Mutating a minibinder against a peptidase C39 domain

A glutamate at the end of a helix marks this site on the peptidase C39 domain-containing protein from the Parcubacteria group, sitting beside a patch of aromatic and aliphatic side chains. The binder is a 73-residue minibinder with an N-terminal loop and two helices. All structures and binding effects here come from prediction, and none from measurement at the bench.

Target sequence: MRHDVPHKEQTNTYNCGPTCLEMLLGFYGVSYDPTEIETICDARPGKGTDNNNLVKAIEAAGMGPTVKENASLDDIIGAIKEGNPVVVNYFNCKSNVGHYSIVKGVDMDKNVLLLADPKNGDDYLLTFDHFQKHWHNHAKTIYAWMMYVNVSI

Starting binder: MSLSFLLSSGDDEDLTLRERLRRVLRRLLVREQYARAVRRSGSPAERRRFAPSSPAMRVERRIRRLIRRELAA

Co-folded model of the target and the binder:
């Protein structure tokens, strides 16, 4: 199962968070002001964006984010099945830093997540085992963080 | 991307019509959340584009009503 999240590559080494929001809003066909997103996200060299600033940016757009910490892969899979791409914060072993990405799909037969990744590219694959091992922020102070937009049908 | 991935998740061909309609409704509801925020605090140009009387908003509202009726049946 996958969603057609429009891919966007990050333009510097620290703006993966706001880039993920642009992709998420693009999936919903929501026009946005990039300068307002950048202002709220407040991405900084060597620091990136705090999780709470991503949440604030979604709220400022009038949407209701669902945010979880200490979540499970089942929480991600459930959100994908409901039609919601999922923003995650994980440690990117290729770049050796904390990173934001969007889970846009899942393959339950191969146990892989499909990502629209602002650094590693579109259709980026991570195994469940690798993702679970590295599903934490850079500082290892926040584990299994996820965010998506959800509405009651 | 593996061939197995494409067959298991990429084309949504295993989704029922009701599941496909729910996904469309969800996206339209998220768009309406944003439209309401723009009506409250957006620029004049954005407010006009998302006005309830605009052709695009009328169409989206009608589609949401039709989908909800179908899902209730």
């Amino acid at each position: 199962m996958r969603h057609d999240v429009p891919h966007k590559e990050q333009t510097n080494t620290y703006n993966c968070g706001p880039t993920c929001l642009e992709m998420l809003l693009g999936f919903y066909g929501v026009s946005y002001d990039p300068t307002e997103i950048e202002t709220i996200c407040d991405a900084r060299p060597g620091k990136g964006t705090d999780n709470n600033n991503l949440v604030k940016a979604i709220e400022a757009a009038g949407m209701g984010p669902t945010v979880k910490e200490n979540a499970s892969l089942d929480d991600i899979i459930g959100a994908i099945k409901e039609g919601n791409p999922v923003v995650v914060n994980y440690f990117n072993c290729k770049s050796n830093v904390g990173h934001y990405s969007i889970v846009k799909g899942v393959d339950m037969d191969k146990n892989v997540l499909l990502l629209a990744d602002p650094k590693n590219g579109d259709d980026y694959l991570l195994t469940f085992d690798h993702f679970q091992k590295h599903w934490h922020n850079h500082a290892k102070t926040i584990y299994a963080w996820m965010m998506y937009v959800n509405v009651s049908i | 991307m593996s061939l197995s991935f494409l067959l298991s998740s990429g084309d949504d061909e295993d989704l029922t019509l009701r599941e496909r309609l729910r996904r469309v409704l969800r996206r339209l509801l998220v768009r309406e959340q944003y439209a309401r925020a723009v009506r409250r605090s957006g620029s004049p140009a954005e407010r006009r584009r998302f006005a309830p009387s605009s052709p695009a908003m009328r169409v989206e509202r009608r589609i949401r009503r039709l989908i909800r009726r179908e899902l209730a049946a």

The binder's first helix lies across the site, with R26 forming a salt bridge to that glutamate, target E82. Mutations always refer to the binder. Each trial is made on the current lead, initially the starting design, and compared with it.

Trial 1 is F5W/A37E/R49E. Loop residue F5 rests against target D107, A37 on the first helix grazes target A61 and G62, and R49 on the second has no steady partner. Computed binding goes down. The variant cannot be placed reliably, so the contacts offer no explanation.

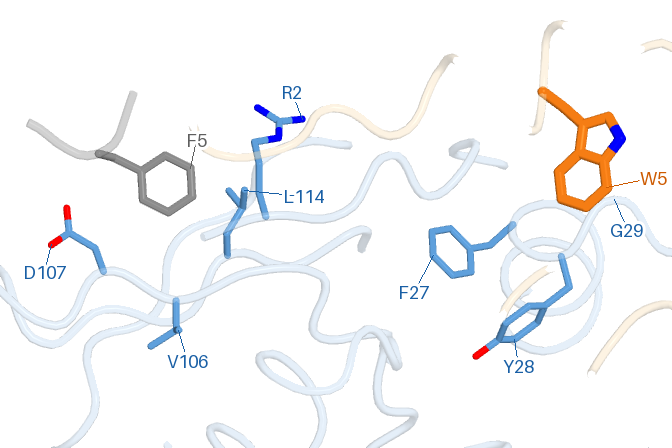
F5W laid onto the earlier pose near target F27, Y28 and D107, with the old side chain gray, the new one orange and target residues blue. In every panel, a dashed line is a polar contact in that particular model; the discussion ignores those that don't recur across predictions.

Trial 2, F5L/R26N/R49I, revisits F5 and R49 and replaces R26, which pairs with target E82 and hydrogen bonds to the backbone of E82 and V151. Predicted affinity falls sharply, and no dependable pose emerges. Losing the salt bridge may contribute, but the mutations are not separated.

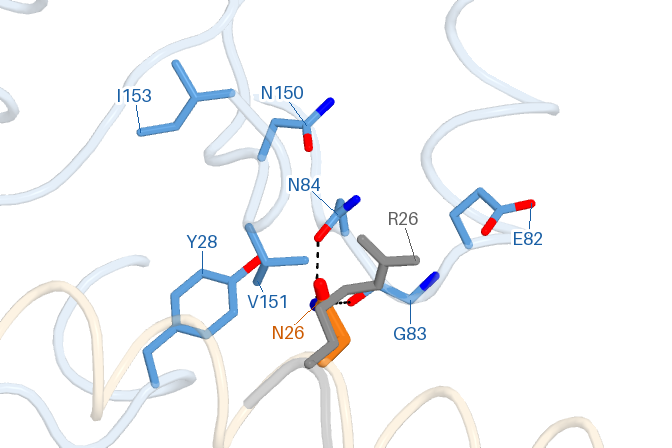
R26N with target E82, N84, V151 and I153.

Trial 3 is S8R/R23F/F50Y. S8 brushes target D107, R23 brushes target R2, H3 and G83, and F50 has no regular contact. The variant far outperforms the start in silico and becomes the current lead. The pose shifts. R8 lies against target D4 and F27 and hydrogen bonds to the backbone of D4, G26 and F27. F23 nestles among target M1, H3, K81, E82 and G83, while Y50 only skims target S31. A fastened loop and a newly buried ring probably share the gain.

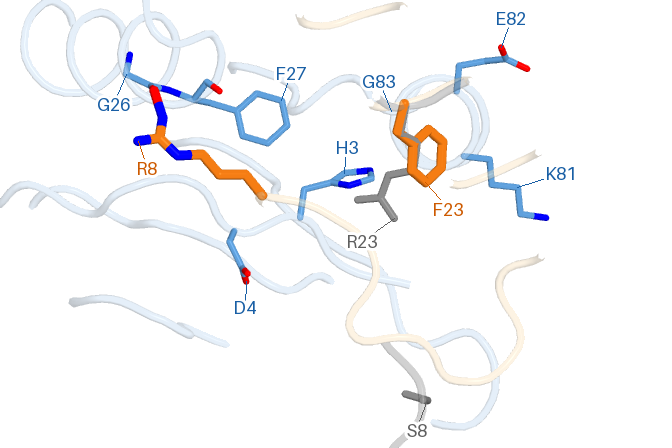
S8R and R23F, the old binder laid onto the new pose, with target H3, D4, F27, K81 and E82.

In trial 4, V30M/Y34V, the outgoing binder V30 sits among target Y28, M63, V149 and V151, and Y34 covers target V30, Y32 and A61. The pair is predicted to be highly damaging, and its placement is uncertain. Methionine may crowd a space that fits valine, or valine may cover too little in place of the ring.

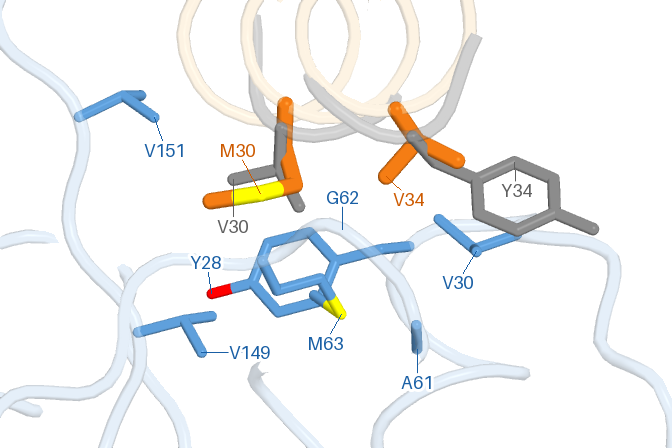
V30M and Y34V with target Y28, V30, A61, M63 and V151.

Trial 5, F23L/Y34R, replaces the rings beside target K81 to G83 and over target V30, Y32 and A61. It underperforms in silico. L23 keeps only target M1. R34 hydrogen bonds to the backbone of target S31 and A61, but those bonds apparently do not repay the lost packing.

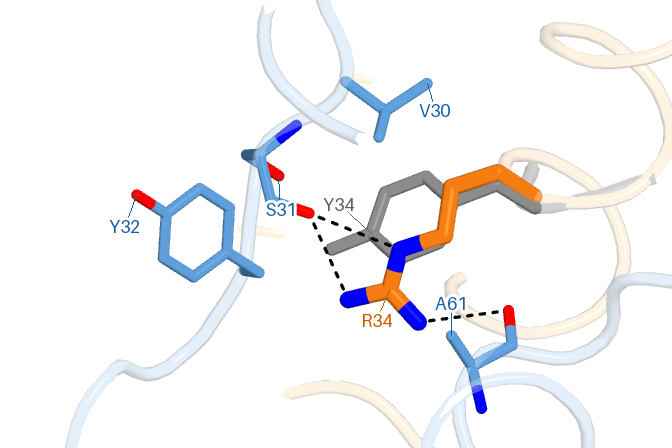
Y34R with target V30, S31, Y32 and A61.

Trial 6 is D11A/R26Q/R27V. D11 touches target R2, R26 pairs with target E82, and R27 lies along target F27 and Y28. Computed binding goes down steeply, with no trustworthy pose. Plausibly glutamine misses the charge pairing and valine is too short to cover the aromatic rings.

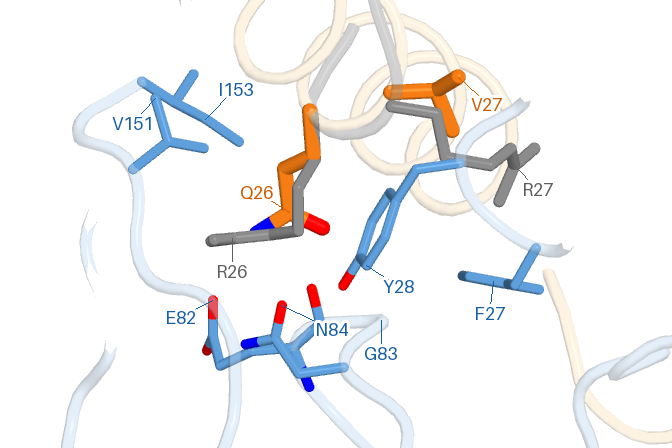
R26Q and R27V laid onto the earlier pose, with target F27, Y28, E82 and V151.

Trial 7 makes L29M/Q33V/Y50H. L29 contacts target V151 and I153, Q33 contacts target M63 and V151, and Y50 skims target S31. The set is predicted to be neutral and is not kept. M29 retains I153, V33 makes only glancing contact, and H50 has no steady partner. These positions seem to allow some variation.

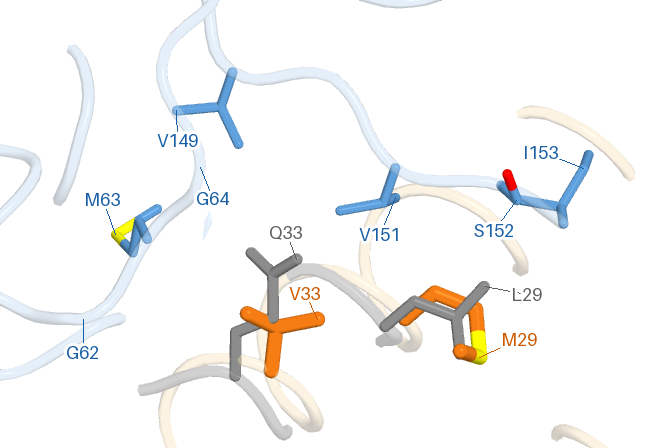
Q33V and L29M with target M63, V151 and I153.

Trial 8, F23R/Y34F, takes the ring away from target K81 to G83 and the hydroxyl from the tyrosine over target A61. It is predicted to be strongly deleterious. F34 keeps the tyrosine's partners and adds target M63, but R23 makes only a hydrogen bond to the backbone of target K81, and binder R8 loses its bonds to the target backbone. Position 23 is the likelier cause, perhaps because its ring also steadies the loop.

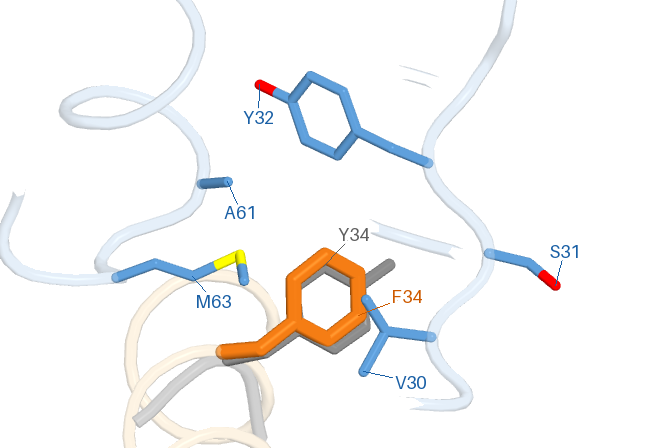
Y34F with target V30, Y32, A61 and M63.

Trial 9 is R8K/R22E/F23L. R8 holds the target backbone at D4, G26 and F27, R22 forms another salt bridge to target E82, and F23 sits beside that glutamate. Predicted affinity falls. K8 and E22 find no lasting partners, and L23 touches only E82. Lysine probably cannot reproduce arginine's spread of hydrogen bonds, and E22 may be repelled by E82.

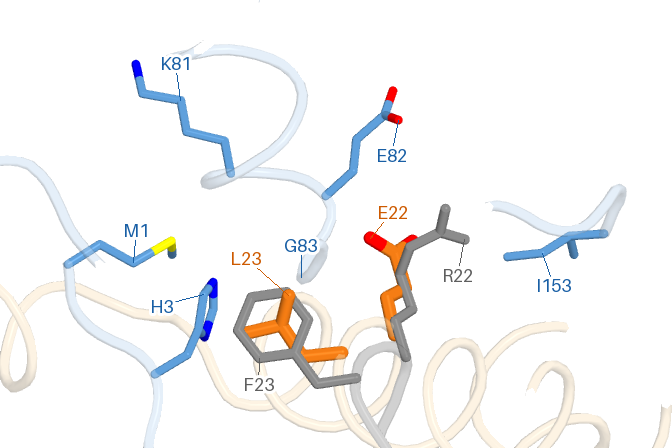
F23L and R22E with target M1, H3, K81, E82 and I153.

Trial 10, F23L/L29F, removes the ring near target K81 and puts one in place of the leucine on target V151 and I153. Computed binding goes far down. F29 keeps both partners, whereas L23 only grazes its surroundings. Every variant so far that gives up F23 has lost ground, suggesting that its broad, flat face matters, although it never changes alone.

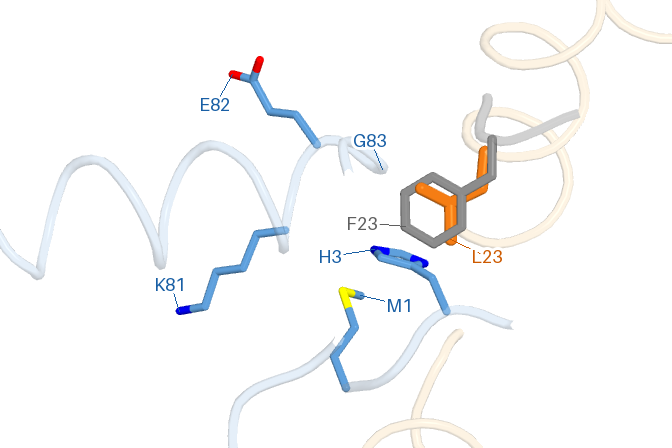
F23L with target M1, H3, K81, E82 and G83.

Trial 11 is R27W/Q33N, where R27 covers target F27 and Y28 and Q33 reaches target M63 and V151. The variant underperforms badly in silico. Its position on the target is unresolved, leaving the cause open.

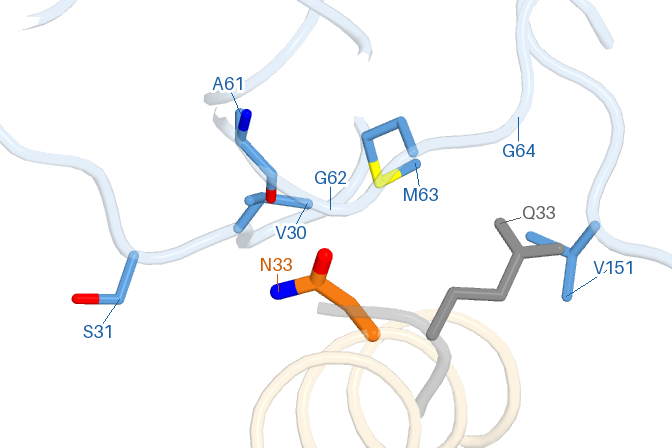
Q33N with target A61, G62, M63 and V151.

Trial 12 is S9T/E46L. S9 hydrogen bonds to target H3, and E46 on the second helix has no stable contact. The pair is predicted to be beneficial and gives the new current lead. L46 settles against target S31, while T9 only brushes target R2 and H3. Binder R8 trades its backbone bonds for a salt bridge to target D4. Leucine may help by bringing the second helix into the interface, though its effect is not isolated.

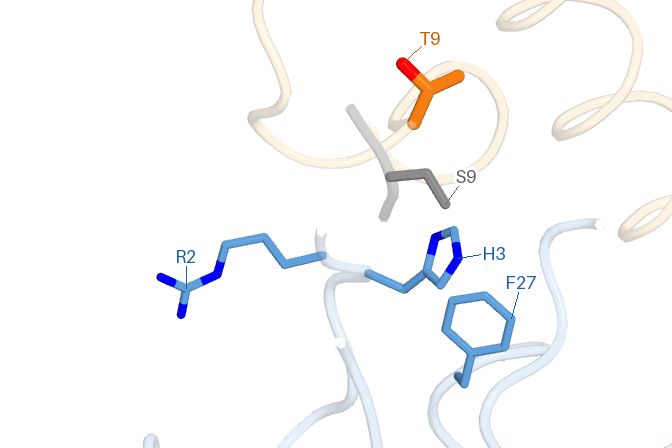
S9T with target R2, H3 and F27.

In trial 13, M1K/R26N, the outgoing binder M1 touches target G29, and R26 bonds to the backbone of target E82 and V151. Predicted affinity holds about level, and the lead stays. K1 has no steady contact. N26 keeps the bond to the E82 backbone and adds one to target N84, while binder Q33 gains bonds to the backbone of target N150 and S152. Unlike in trial 2, asparagine is accommodated, so a positive charge here appears dispensable when other hydrogen bonds compensate.

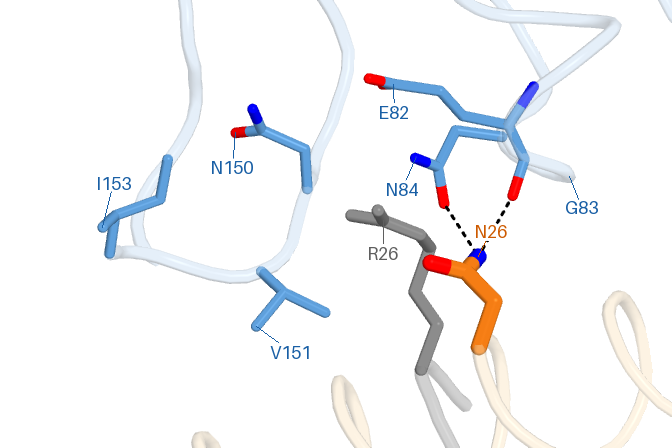
R26N with target E82, G83, N84 and N150.

Trial 14, R26Y/R31Y, replaces arginines that bond to the target backbone, R26 at E82 and V151 and R31 at Y28 and G29. It is predicted to be severely damaging, and no convincing pose forms. Stiff rings may be unable to reach the carbonyls that flexible arginines find.

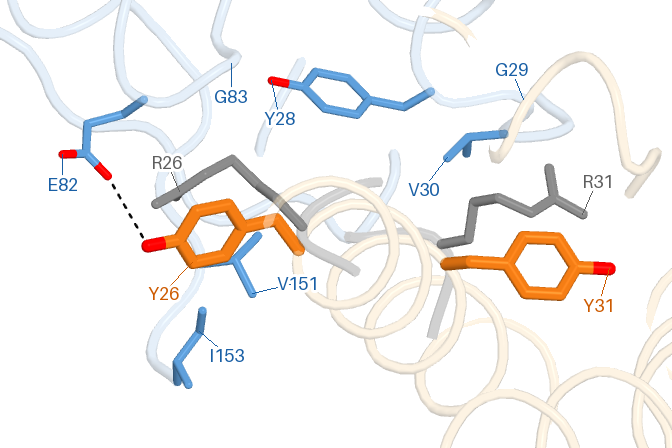
R26Y and R31Y with target Y28, G29, E82 and V151.

Trial 15 is R26V/Q33Y. R26 spans target E82 to V151, and Q33 now lightly touches target A61 to G64 and V151. Predicted affinity falls a long way. V26 keeps nonpolar contact with target V151 and I153 but makes no hydrogen bonds, and Y33 meets only V151. Position 26 probably needs a polar tip, though the bulk of Y33 may also cost.

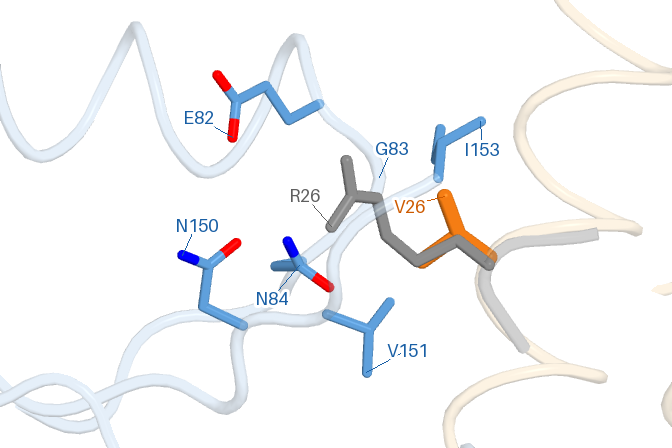
R26V with target E82, N84, V151 and I153.

Trial 16, L25P/R27W, changes a leucine that grazes target I153 and the arginine over target F27 and Y28. It is predicted to be very deleterious. The pose shifts, P25 makes no steady contact, and binder R26 loses its hold on target V151 and I153. W27 still covers both aromatic residues and bonds to the F27 backbone. Proline likely distorts the helix, but tryptophan also featured in the loss in trial 11 and may share the blame.

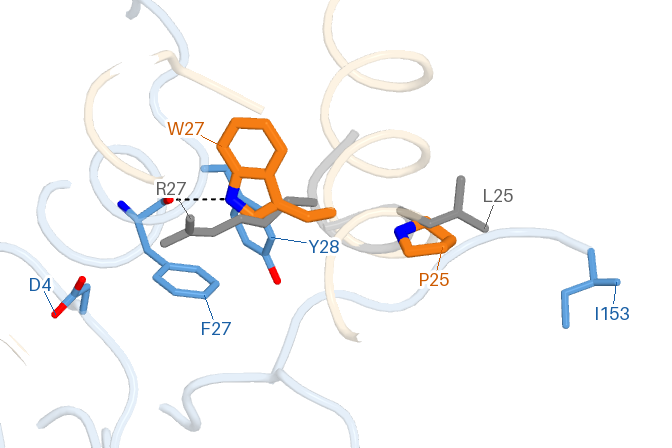
R27W and L25P with target F27, Y28 and I153.

Trial 17 is R26K/R49L. R26 bonds to the backbone of target E82 and V151, and R49 now hydrogen bonds to target S31. Computed binding goes up, and the variant becomes the current lead. K26 keeps the E82 backbone bond, forms a salt bridge with E82, bonds to target N150 and still lies against V151 and I153. L49 hardly reaches S31, and binder R8 regains its backbone bonds. Lysine's compact charged tip on a nonpolar stem seems well suited here, though either mutation could contribute.

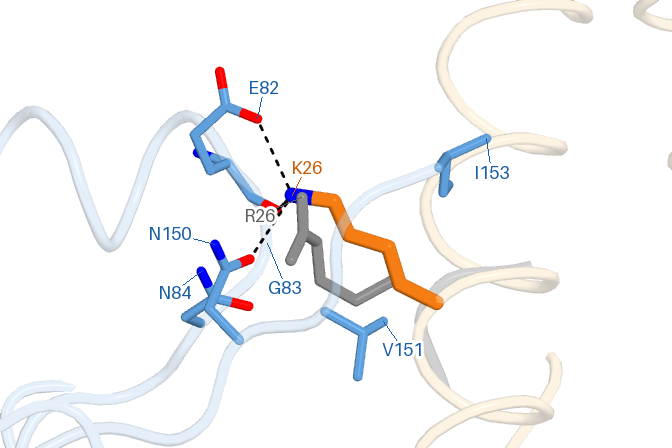
R26K with target E82, N150, V151 and I153.

This design is the best overall, carrying S8R/S9T/R23F/R26K/E46L/R49L/F50Y. It far outperforms the start in silico, and its interface is predicted with confidence.

Final binder: MSLSFLLRTGDDEDLTLRERLRFVLKRLLVREQYARAVRRSGSPALRRLYAPSSPAMRVERRIRRLIRRELAA

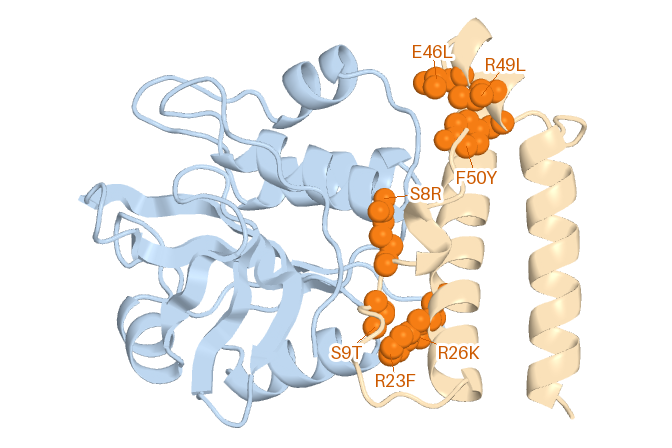
The final complex, with the target pale blue, the binder pale orange and side chains that differ from the start as orange spheres.

The predictions favor a binder that surrounds target E82, with arginine at binder position 22, phenylalanine at 23, and a hydrogen bond donor at 26, preferably lysine. They favor arginine at 8 to tie the loop to target D4, G26 and F27, and arginines at 27 and 31 along target F27 to G29. The hydrophobic patch of target Y28, M63, V149 and V151 suits a compact valine at 30, flanked by leucine or methionine at 29 and tyrosine at 34, with leucine at 46 against target S31 and Y32.

Computed binding is lower in variants with leucine or arginine at 23, valine or tyrosine at 26, valine or tryptophan at 27, an acid at 22, or proline in the first helix. These are the changes to avoid, with the caution that each was tried alongside other mutations.